The target is a HicB-like antitoxin of toxin-antitoxin system domain-containing protein from the Terrabacteria group.

Target sequence: MKLVYPAIFYTADEAFAVVVPDLPGCVSGGATLPEAIAMGEDAASGWVLGELEDGKAAPPASRIEDTHPDPEMGEGFVSLLSLDMDAYAAKYGSKSIRKNLTIPAWLNTFAEKKRQYEP

Starting minibinder sequence: MLKVKFFFSVKKKQVDFALKFMRKLLKKKLRENGYDPEEVEIKVSEIPIEIPDDPDPVTFILELEIKKKQ

This is the structural model for those sequences.
């Protein structure tokens, strides 16, 4: 099964952040465009695999011409991510990949430390 | 109360960059839902991510519960 989703690539700090609007909460990025594409495809595939393993369907993809960068997030461009769900599931489908995450201090004090987060 | 979930996968060297970008997304999400980013309390729940051998790239999920300050 192959899926295609439009993705928004935001340029920030000489790196790329990747957002997939049709997959809410899916975020990735990379120091270079090739890395950001690869990591975006990995993140989107993992997101979709989690839904499929929960008995849910993969969301329908928006059209690329209907996908636009949010000016509030900065400059960006739209491209496509191509997912090979059979290959991804063969590699990861029999077990969850999980790791304890150390929470960044700014999340604990988000509303109290706004000066630390200004551009 | 607002619940927000992030799913992301990045190389280890990019974790701080990705979290910084996620902060911008969160601010936008809060405003879109009628919250003032300066007047909220955020509770963070980590979901354990088990990586068999190699943690690069790193994949993790953050679940956030947001409430207005009392």
């Amino acid at each position: 099964m192959k899926l295609v989703y439009p993705a928004i690539f935001y340029t920030a700090d000489e790196a790329f952040a990747v957002v997939v609007p049709d997959l809410p909460g899916c975020v990735s990025g990379g120091a270079t465009l090739p890395e950001a594409i690869a990591m975006g495809e990995d993140a989107a595939s993992g997101w979709v695999l989690g839904e499929l393993e929960d008995g849910k369907a993969a969301p329908p993809a928006s059209r690329i011409e209907d996908t636009h960068p949010d000016p509030e997030m900065g400059e960006g461009f739209v491209s496509l991510l191509s997912l090979d769900m059979d290959a991804y599931a063969a590699k990861y489908g029999s077990k969850s990949i999980r790791k304890n995450l150390t929470i960044p201090a700014w999340l604990n004090t988000f509303a109290e430390k706004k000066r630390q987060y200004e551009p | 109360m607002l619940k927000v979930k992030f799913f992301f996968s990045v190389k280890k060297k990019q974790v701080d960059f990705a979290l910084k970008f996620m902060r911008k997304l969160l601010k936008k999400k809060l405003r879109e839902n009628g919250y003032d980013p300066e007047e909220v309390e955020i509770k963070v729940s980590e979901i354990p991510i088990e990586i068999p051998d190699d943690p690069d790239p790193v994949t993790f999920i953050l679940e956030l519960e947001i409430k207005k300050k009392q």

None of these binders has been made or assayed, so every structure and every effect on binding is a prediction.

The first step makes the mutation I51P in a binder loop, where the isoleucine only grazes target R98 and K99. Predicted binding is essentially unchanged, and the starting design remains the parent sequence. The proline finds no lasting contact, while binder I49 loses its backbone hydrogen bond with target K99 and binder R23 leaves target F110. These contacts appear to contribute little.

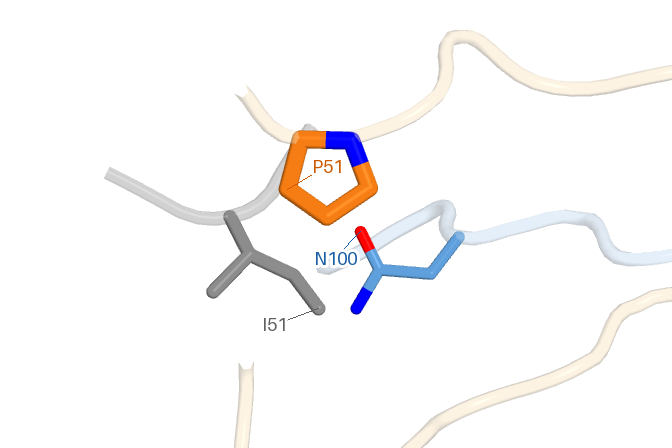
I51P beside target N100, with the old binder laid onto the new pose, the old side chain in gray, the new one in orange and the target residue in blue. Only one of the repeated predictions is pictured each time, with dashes for its possible hydrogen bonds; the text counts only contacts that most of the models share.

Step 2 introduces K69R near the binder's C-terminus, where the lysine brushes target A111 and E112. The variant is predicted to bind about as tightly as the parent sequence and is not kept. The arginine makes only glancing contact with A111, and the backbone bond between binder I49 and target K99 is again absent. Trading one long, positive side chain for another at the rim of the interface probably changes little.

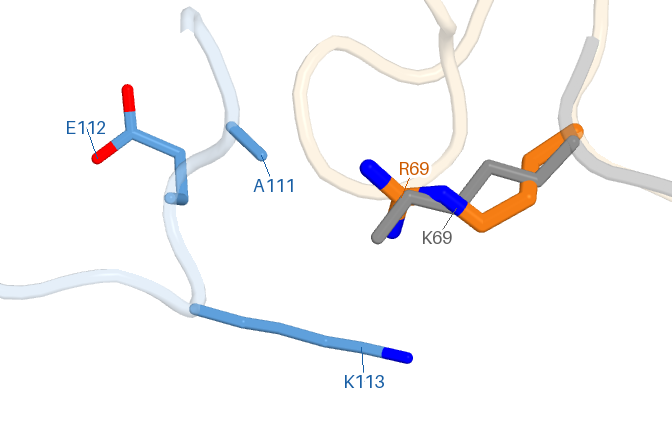
K69R with target A111, E112 and K113.

Step 3 combines Q14N in the binder's first helix with E50L in a loop. Q14 rests against target G30 and A31, while E50 skims the target stretch from S96 to K99. The pair leaves predicted binding about where it was, and neither mutation is retained. N14 keeps the G30 contact and hydrogen-bonds to target E35, L50 settles against S96, and binder K13 forms a salt bridge with E35. These gains may be offset by the loss of the salt bridge from binder R31 to target E72 and of the backbone bond from binder I49 to target K99.

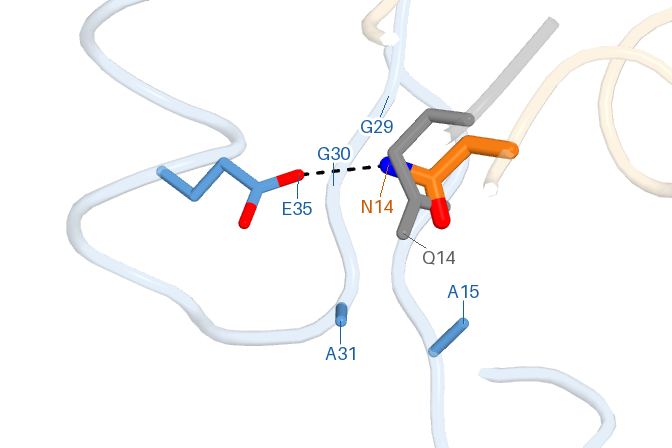
Q14N with target A15, G29, G30, A31 and E35.

In step 4, P57Y replaces a binder loop proline that lies against target M39. The result is a poorer predicted binder, and the parent sequence stands. The tyrosine still contacts M39, but binder K11 no longer does. The large ring may crowd the lysine away from the methionine without adding a useful contact of its own.

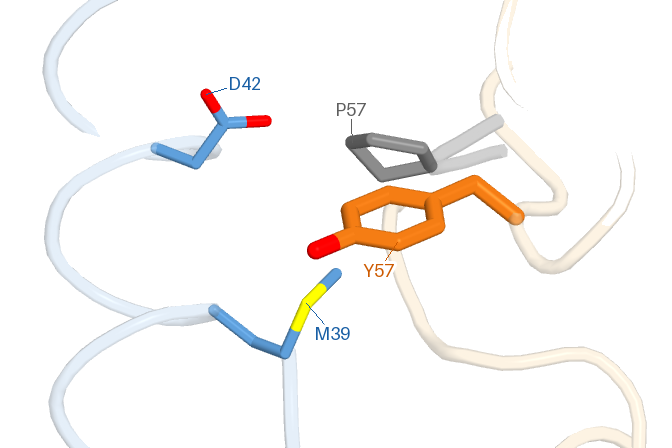
P57Y with target M39 and D42.

Step 5 makes L62D in the binder's third strand, where the leucine lightly touches target L107. This variant is predicted to bind more weakly and is set aside. The aspartate forms a salt bridge with target K99 and contacts I103, and binder M22, T59 and F60 gain contacts with target V27, R98 and I103, respectively. Binder L19, however, leaves target P104, and binder I49 loses its backbone bond to K99. A plausible explanation is that stripping water from a carboxylate among nonpolar side chains costs more than the salt bridge returns. Aspartate is also poorly suited to a strand.

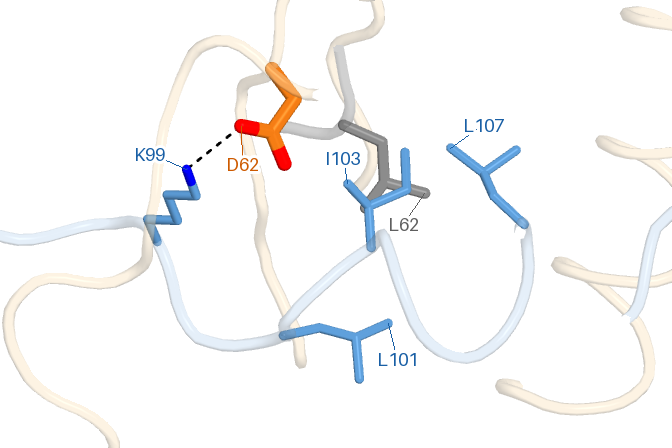
L62D with target K99, L101, I103 and L107.

Step 6 introduces P37Y at a binder loop position that sits against target F110. Predicted binding holds level, and the proline stays. The tyrosine has no stable partner on the target, and the nonpolar contacts rearrange. Binder V15 and F60 take over from M22 and R23 on target W106, F60 also meets target L107, and binder L19 leaves target P104. This part of the target seems to accept different packing arrangements about equally well.

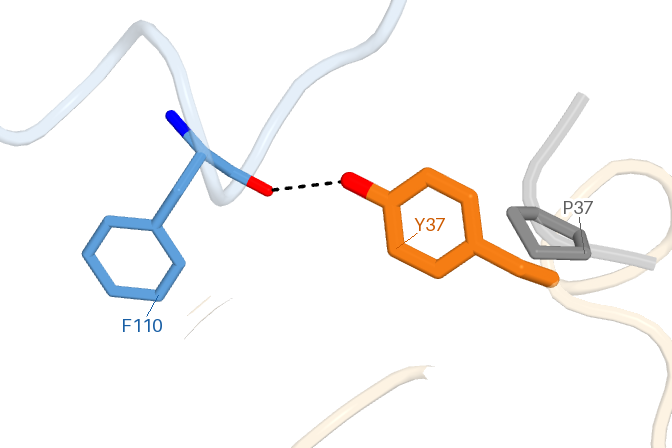
P37Y with target F110.

Step 7 makes F60L in the binder's third strand, removing a ring that contacts target L101. The variant is neither a better nor a poorer predicted binder and is not adopted. The leucine lies against target K99 instead, which suggests that a smaller hydrophobic side chain is adequate here and that the L101 contact is dispensable.

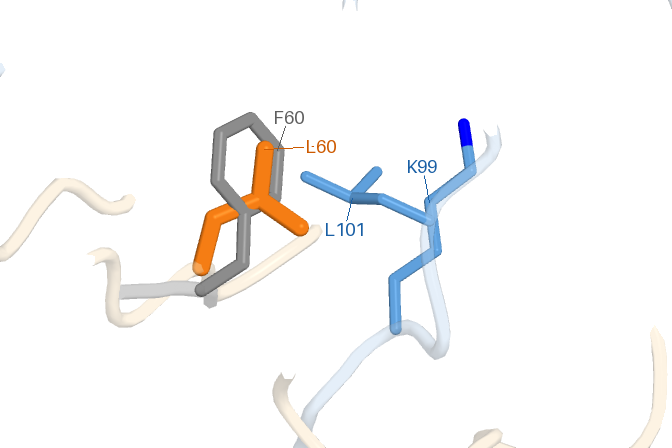
F60L with target K99 and L101.

In step 8, P52R changes a binder loop proline that has no consistent contact with the target. The variant is predicted to bind more tightly and becomes the parent sequence. The arginine forms a salt bridge with target D42, hydrogen-bonds to target Y88 and lies against target Y92. Its length and positive charge likely let a previously idle position reach a patch where an acid and tyrosine side chains complement the guanidinium group.

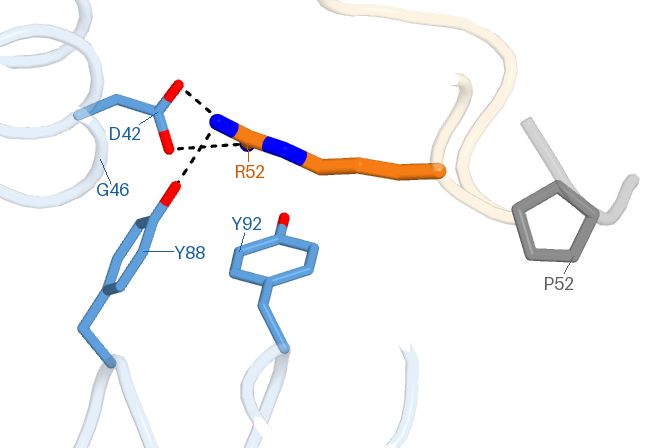
P52R with target D42, G46, Y88 and Y92, the old binder laid onto the new pose.

Step 9 adds T59K in the binder's third strand, where the threonine is in marginal contact with target D42. The mutation gives a poorer predicted binder and is dropped. The lysine forms a salt bridge with D42 and a hydrogen bond with target Y88, while binder R52 loses its own bridge to D42. Elsewhere, binder I42 meets target K114 and binder K28 leaves target E72. K59 and R52 probably compete for the same partners, so the added charge displaces an interaction and may also repel the arginine.

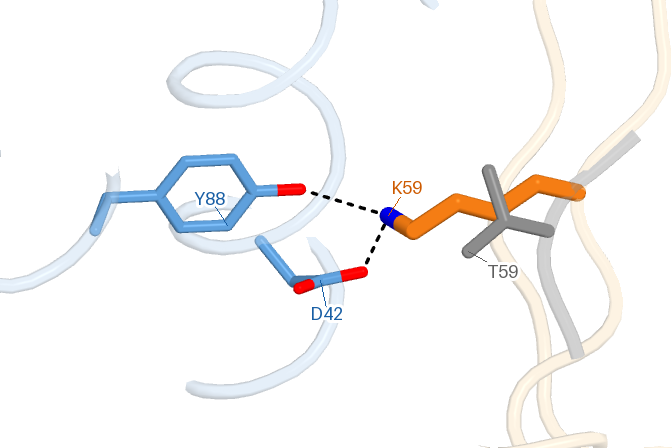
T59K with target D42 and Y88.

Step 10 makes F7Y in the binder's first strand. F7 pairs through its backbone with target G25 and V27, and its ring lies on A43, G46 and W47 of a target helix. There is no appreciable change in predicted binding, so phenylalanine is retained. The tyrosine reproduces all of these contacts, although binder L19 slips off target W106. The shared ring and backbone seem to be what matter, with the hydroxyl adding nothing evident.

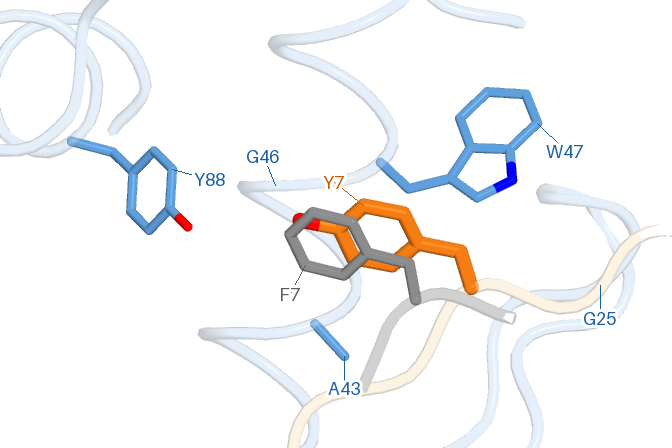
F7Y with target G25, A43, G46, W47 and Y88.

Step 11 pairs F8M in the binder's first strand with R23Y in its first helix. F8 contacts target V27, and R23 contacts target F110. The double mutant is a better predicted binder, and both mutations join P52R in the parent sequence. M8 stays on V27, whereas Y23 makes no persistent contact. Binder V10 now reaches target G29, and binder K28 loses touch with target E72. The flexible methionine may let the binder's strand sit closer to the target's, but the contacts do not clearly explain the gain, and neither mutation can be credited alone.

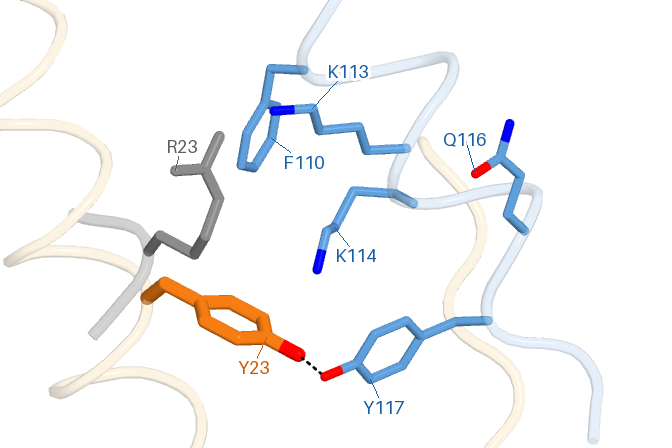
R23Y with target F110, K113, K114, Q116 and Y117.

Step 12 places D16T and L25Y in the binder's first helix. D16 just reaches target W106, and L25 nestles against target V19 and M73. Together the mutations are predicted to make the binder bind more weakly, and both are discarded. T16 has no regular contact, Y25 keeps the leucine's partners, and binder F21 and K28 pick up target V27 and E72, respectively. These contacts do not account for the decline. A bulkier, more polar side chain may fit poorly beside V19 and M73, or threonine may destabilize the helix, but the effects cannot be separated.

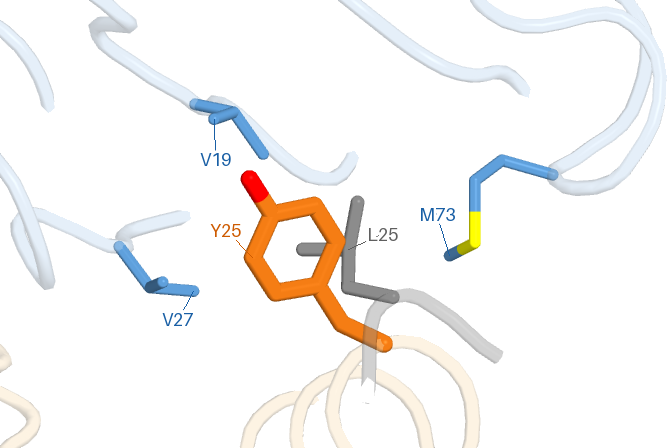
L25Y with target V19, V27 and M73.

In step 13, E38K reverses the charge of a binder loop residue that does not engage the target. Predicted binding is about the same, and the parent sequence is unchanged. The lysine does not engage the target either, so this position probably lies too far away for its charge to matter much.

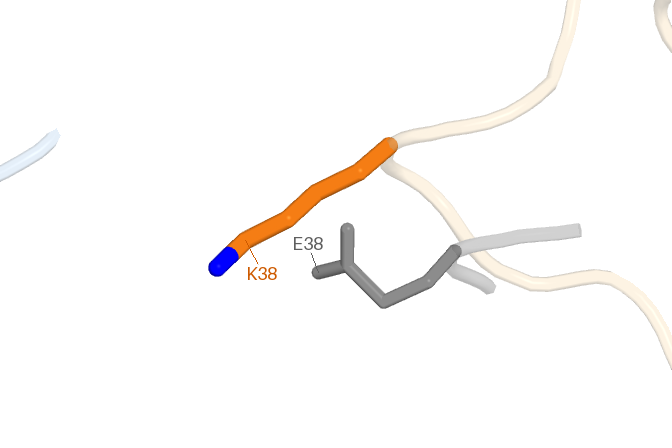
E38K, with no target residue near enough to be drawn.

Step 14 applies K69R to the current parent sequence, in which binder K69 has no sustained target contact. The variant is predicted to bind about equally well and is not carried forward. The arginine likewise finds no firm partner, consistent with a chain end that mostly faces solvent. Binder K28 regains its contact with target E72 without apparent benefit.

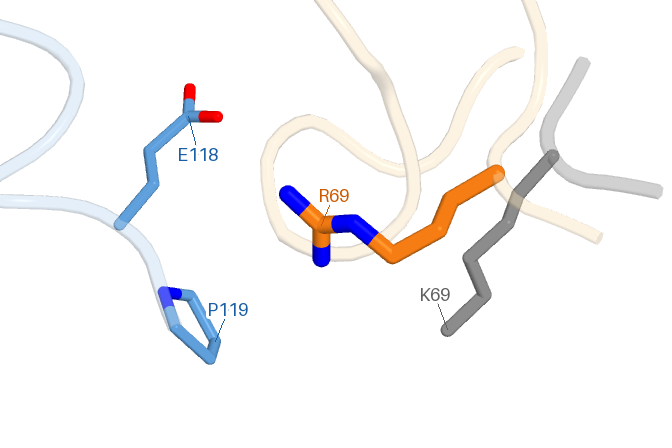
K69R with target E118 and P119.

Step 15 makes M22V in the binder's first helix, where the methionine leans on target F110. The outcome is a comparable predicted binder, and methionine stays. The valine contacts target V27 instead, while binder K28 meets target E72 and binder E46 meets target L107. In exchange, binder S9 loses its backbone bond with V27, and binder V10 and L25 leave target G29 and V19, respectively. The gains and losses may roughly cancel.

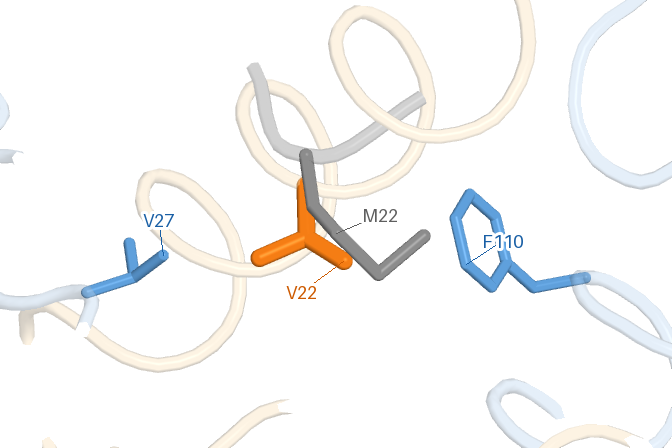
M22V with target V27 and F110.

Step 16 combines V10I, at the end of the binder's first strand, with K11F in the following loop. V10 contacts target S28 and G29, and K11 lies along target E35 and M39. Predicted binding hardly moves, and neither mutation is kept. I10 holds only G29, while F11 has the same partners as the lysine. Binder Y23 and K28 gain target E118 and E72, respectively, and binder S9 loses its backbone bond with target V27. Position 11 may serve mainly as a packing surface, which either a lysine chain or a ring can supply.

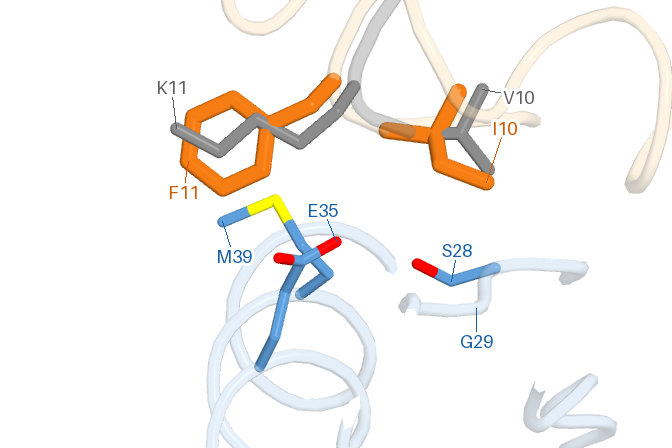
V10I and K11F with target S28, G29, E35 and M39.

In step 17, F17K replaces a ring on the binder's first helix that covers target strand residues A12, A15, F16 and A17. The variant is predicted to bind much like the parent sequence, which is retained. The lysine gives up that packing and hydrogen-bonds to the backbone of target D13. The site may be exposed enough for a polar contact to stand in for the ring.

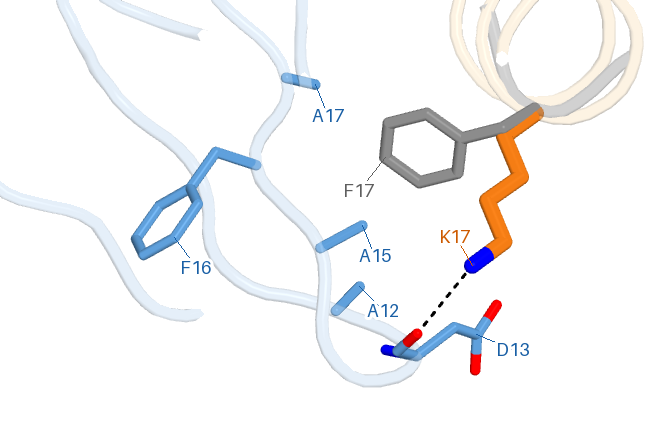
F17K with target A12, D13, A15, F16 and A17.

Step 18 makes P57V at the binder loop proline that contacts target M39. The effect on predicted binding is negligible, and the mutation is not adopted. The valine maintains the M39 contact and, unlike the tyrosine in step 4, leaves binder K11 in place. Although the parent sequences differ, the comparison suggests that the earlier penalty comes from tyrosine's bulk more than from the loss of proline.

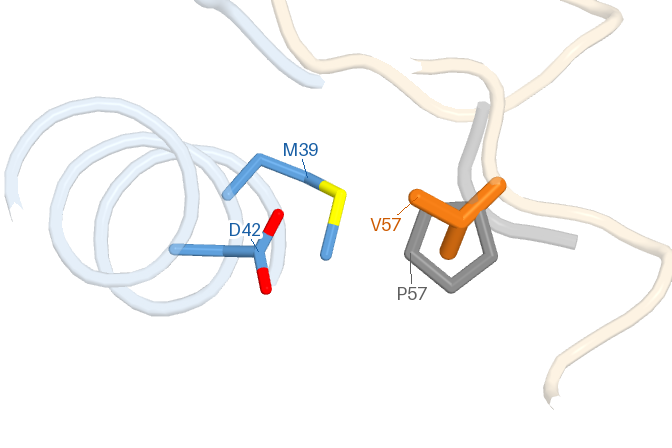
P57V with target M39 and D42.

Step 19 joins A18L in the binder's first helix with K69R near its C-terminus. Neither original residue keeps up a contact with the target. The variant is predicted to bind no more tightly or weakly than the parent sequence and is not kept. L18 reaches target V27 and S28, R69 lies against target Y117, and binder F21 and K28 gain target V27 and E72, respectively. However, binder S9 loses its backbone bond with V27, and binder V10 comes off target S28 and G29. The leucine seems to take over surface that the binder's first strand already covers.

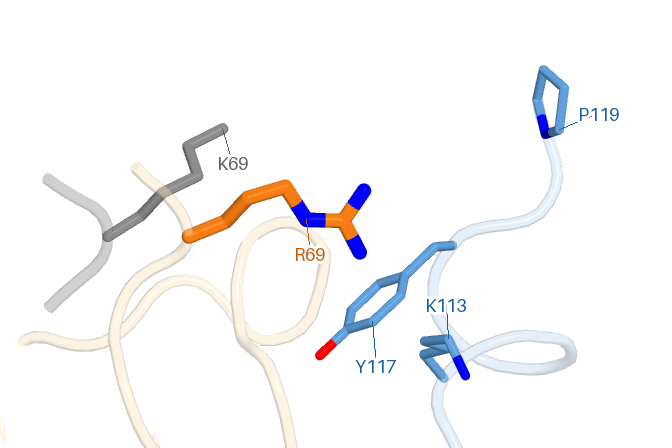
K69R with target K113, Y117 and P119.

The best design overall is the parent sequence established in step 11. It carries F8M, R23Y and P52R, is a far better predicted binder than the starting design, and has a confidently modelled interface.

Final binder sequence: MLKVKFFMSVKKKQVDFALKFMYKLLKKKLRENGYDPEEVEIKVSEIPIEIRDDPDPVTFILELEIKKKQ

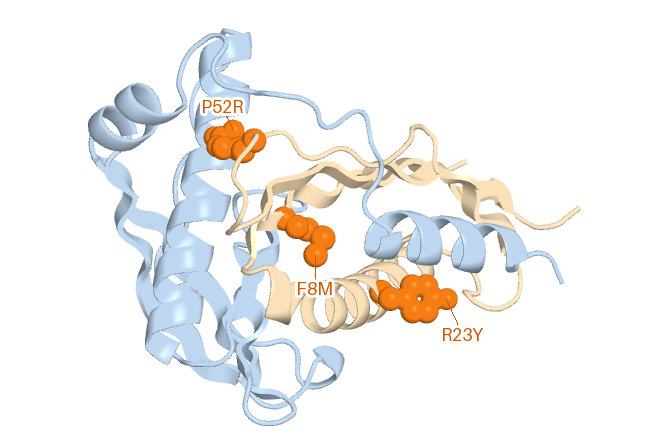
The whole final complex, with the target in pale blue, the binder in pale orange and the side chains changed by F8M, R23Y and P52R as orange spheres.

For this target, the predictions favor a binder whose first strand pairs with the backbone of target G25 to S28. An aromatic ring at binder position 7, either phenylalanine or tyrosine, covers target A43, G46 and W47, and a small polar serine at position 9 hydrogen-bonds to target D42. Nonpolar side chains at binder positions 6, 8 and 10 line the target from G25 to G29. Methionine at 8 is favored together with tyrosine at 23, although their separate contributions are unknown. From the binder's helix, hydrophobic F21 and L25 cover target V19 and M73, while positive K28 and R31 pair with target D70 and E72.

The clearest predicted gain from a single mutation comes from arginine at binder position 52. It contacts target Y88 and Y92 in the final complex, though the D42 salt bridge seen in step 8 is not evident there. A compact residue such as proline or valine suits binder position 57, beside target M39. The predictions disfavor a bulky tyrosine at that position, a competing positive charge at 59, an acid in place of leucine at 62, and the combination of D16T with L25Y. Mutations at peripheral binder positions such as 38 and 69, and those that merely exchange one contact for another, bring no predicted advantage.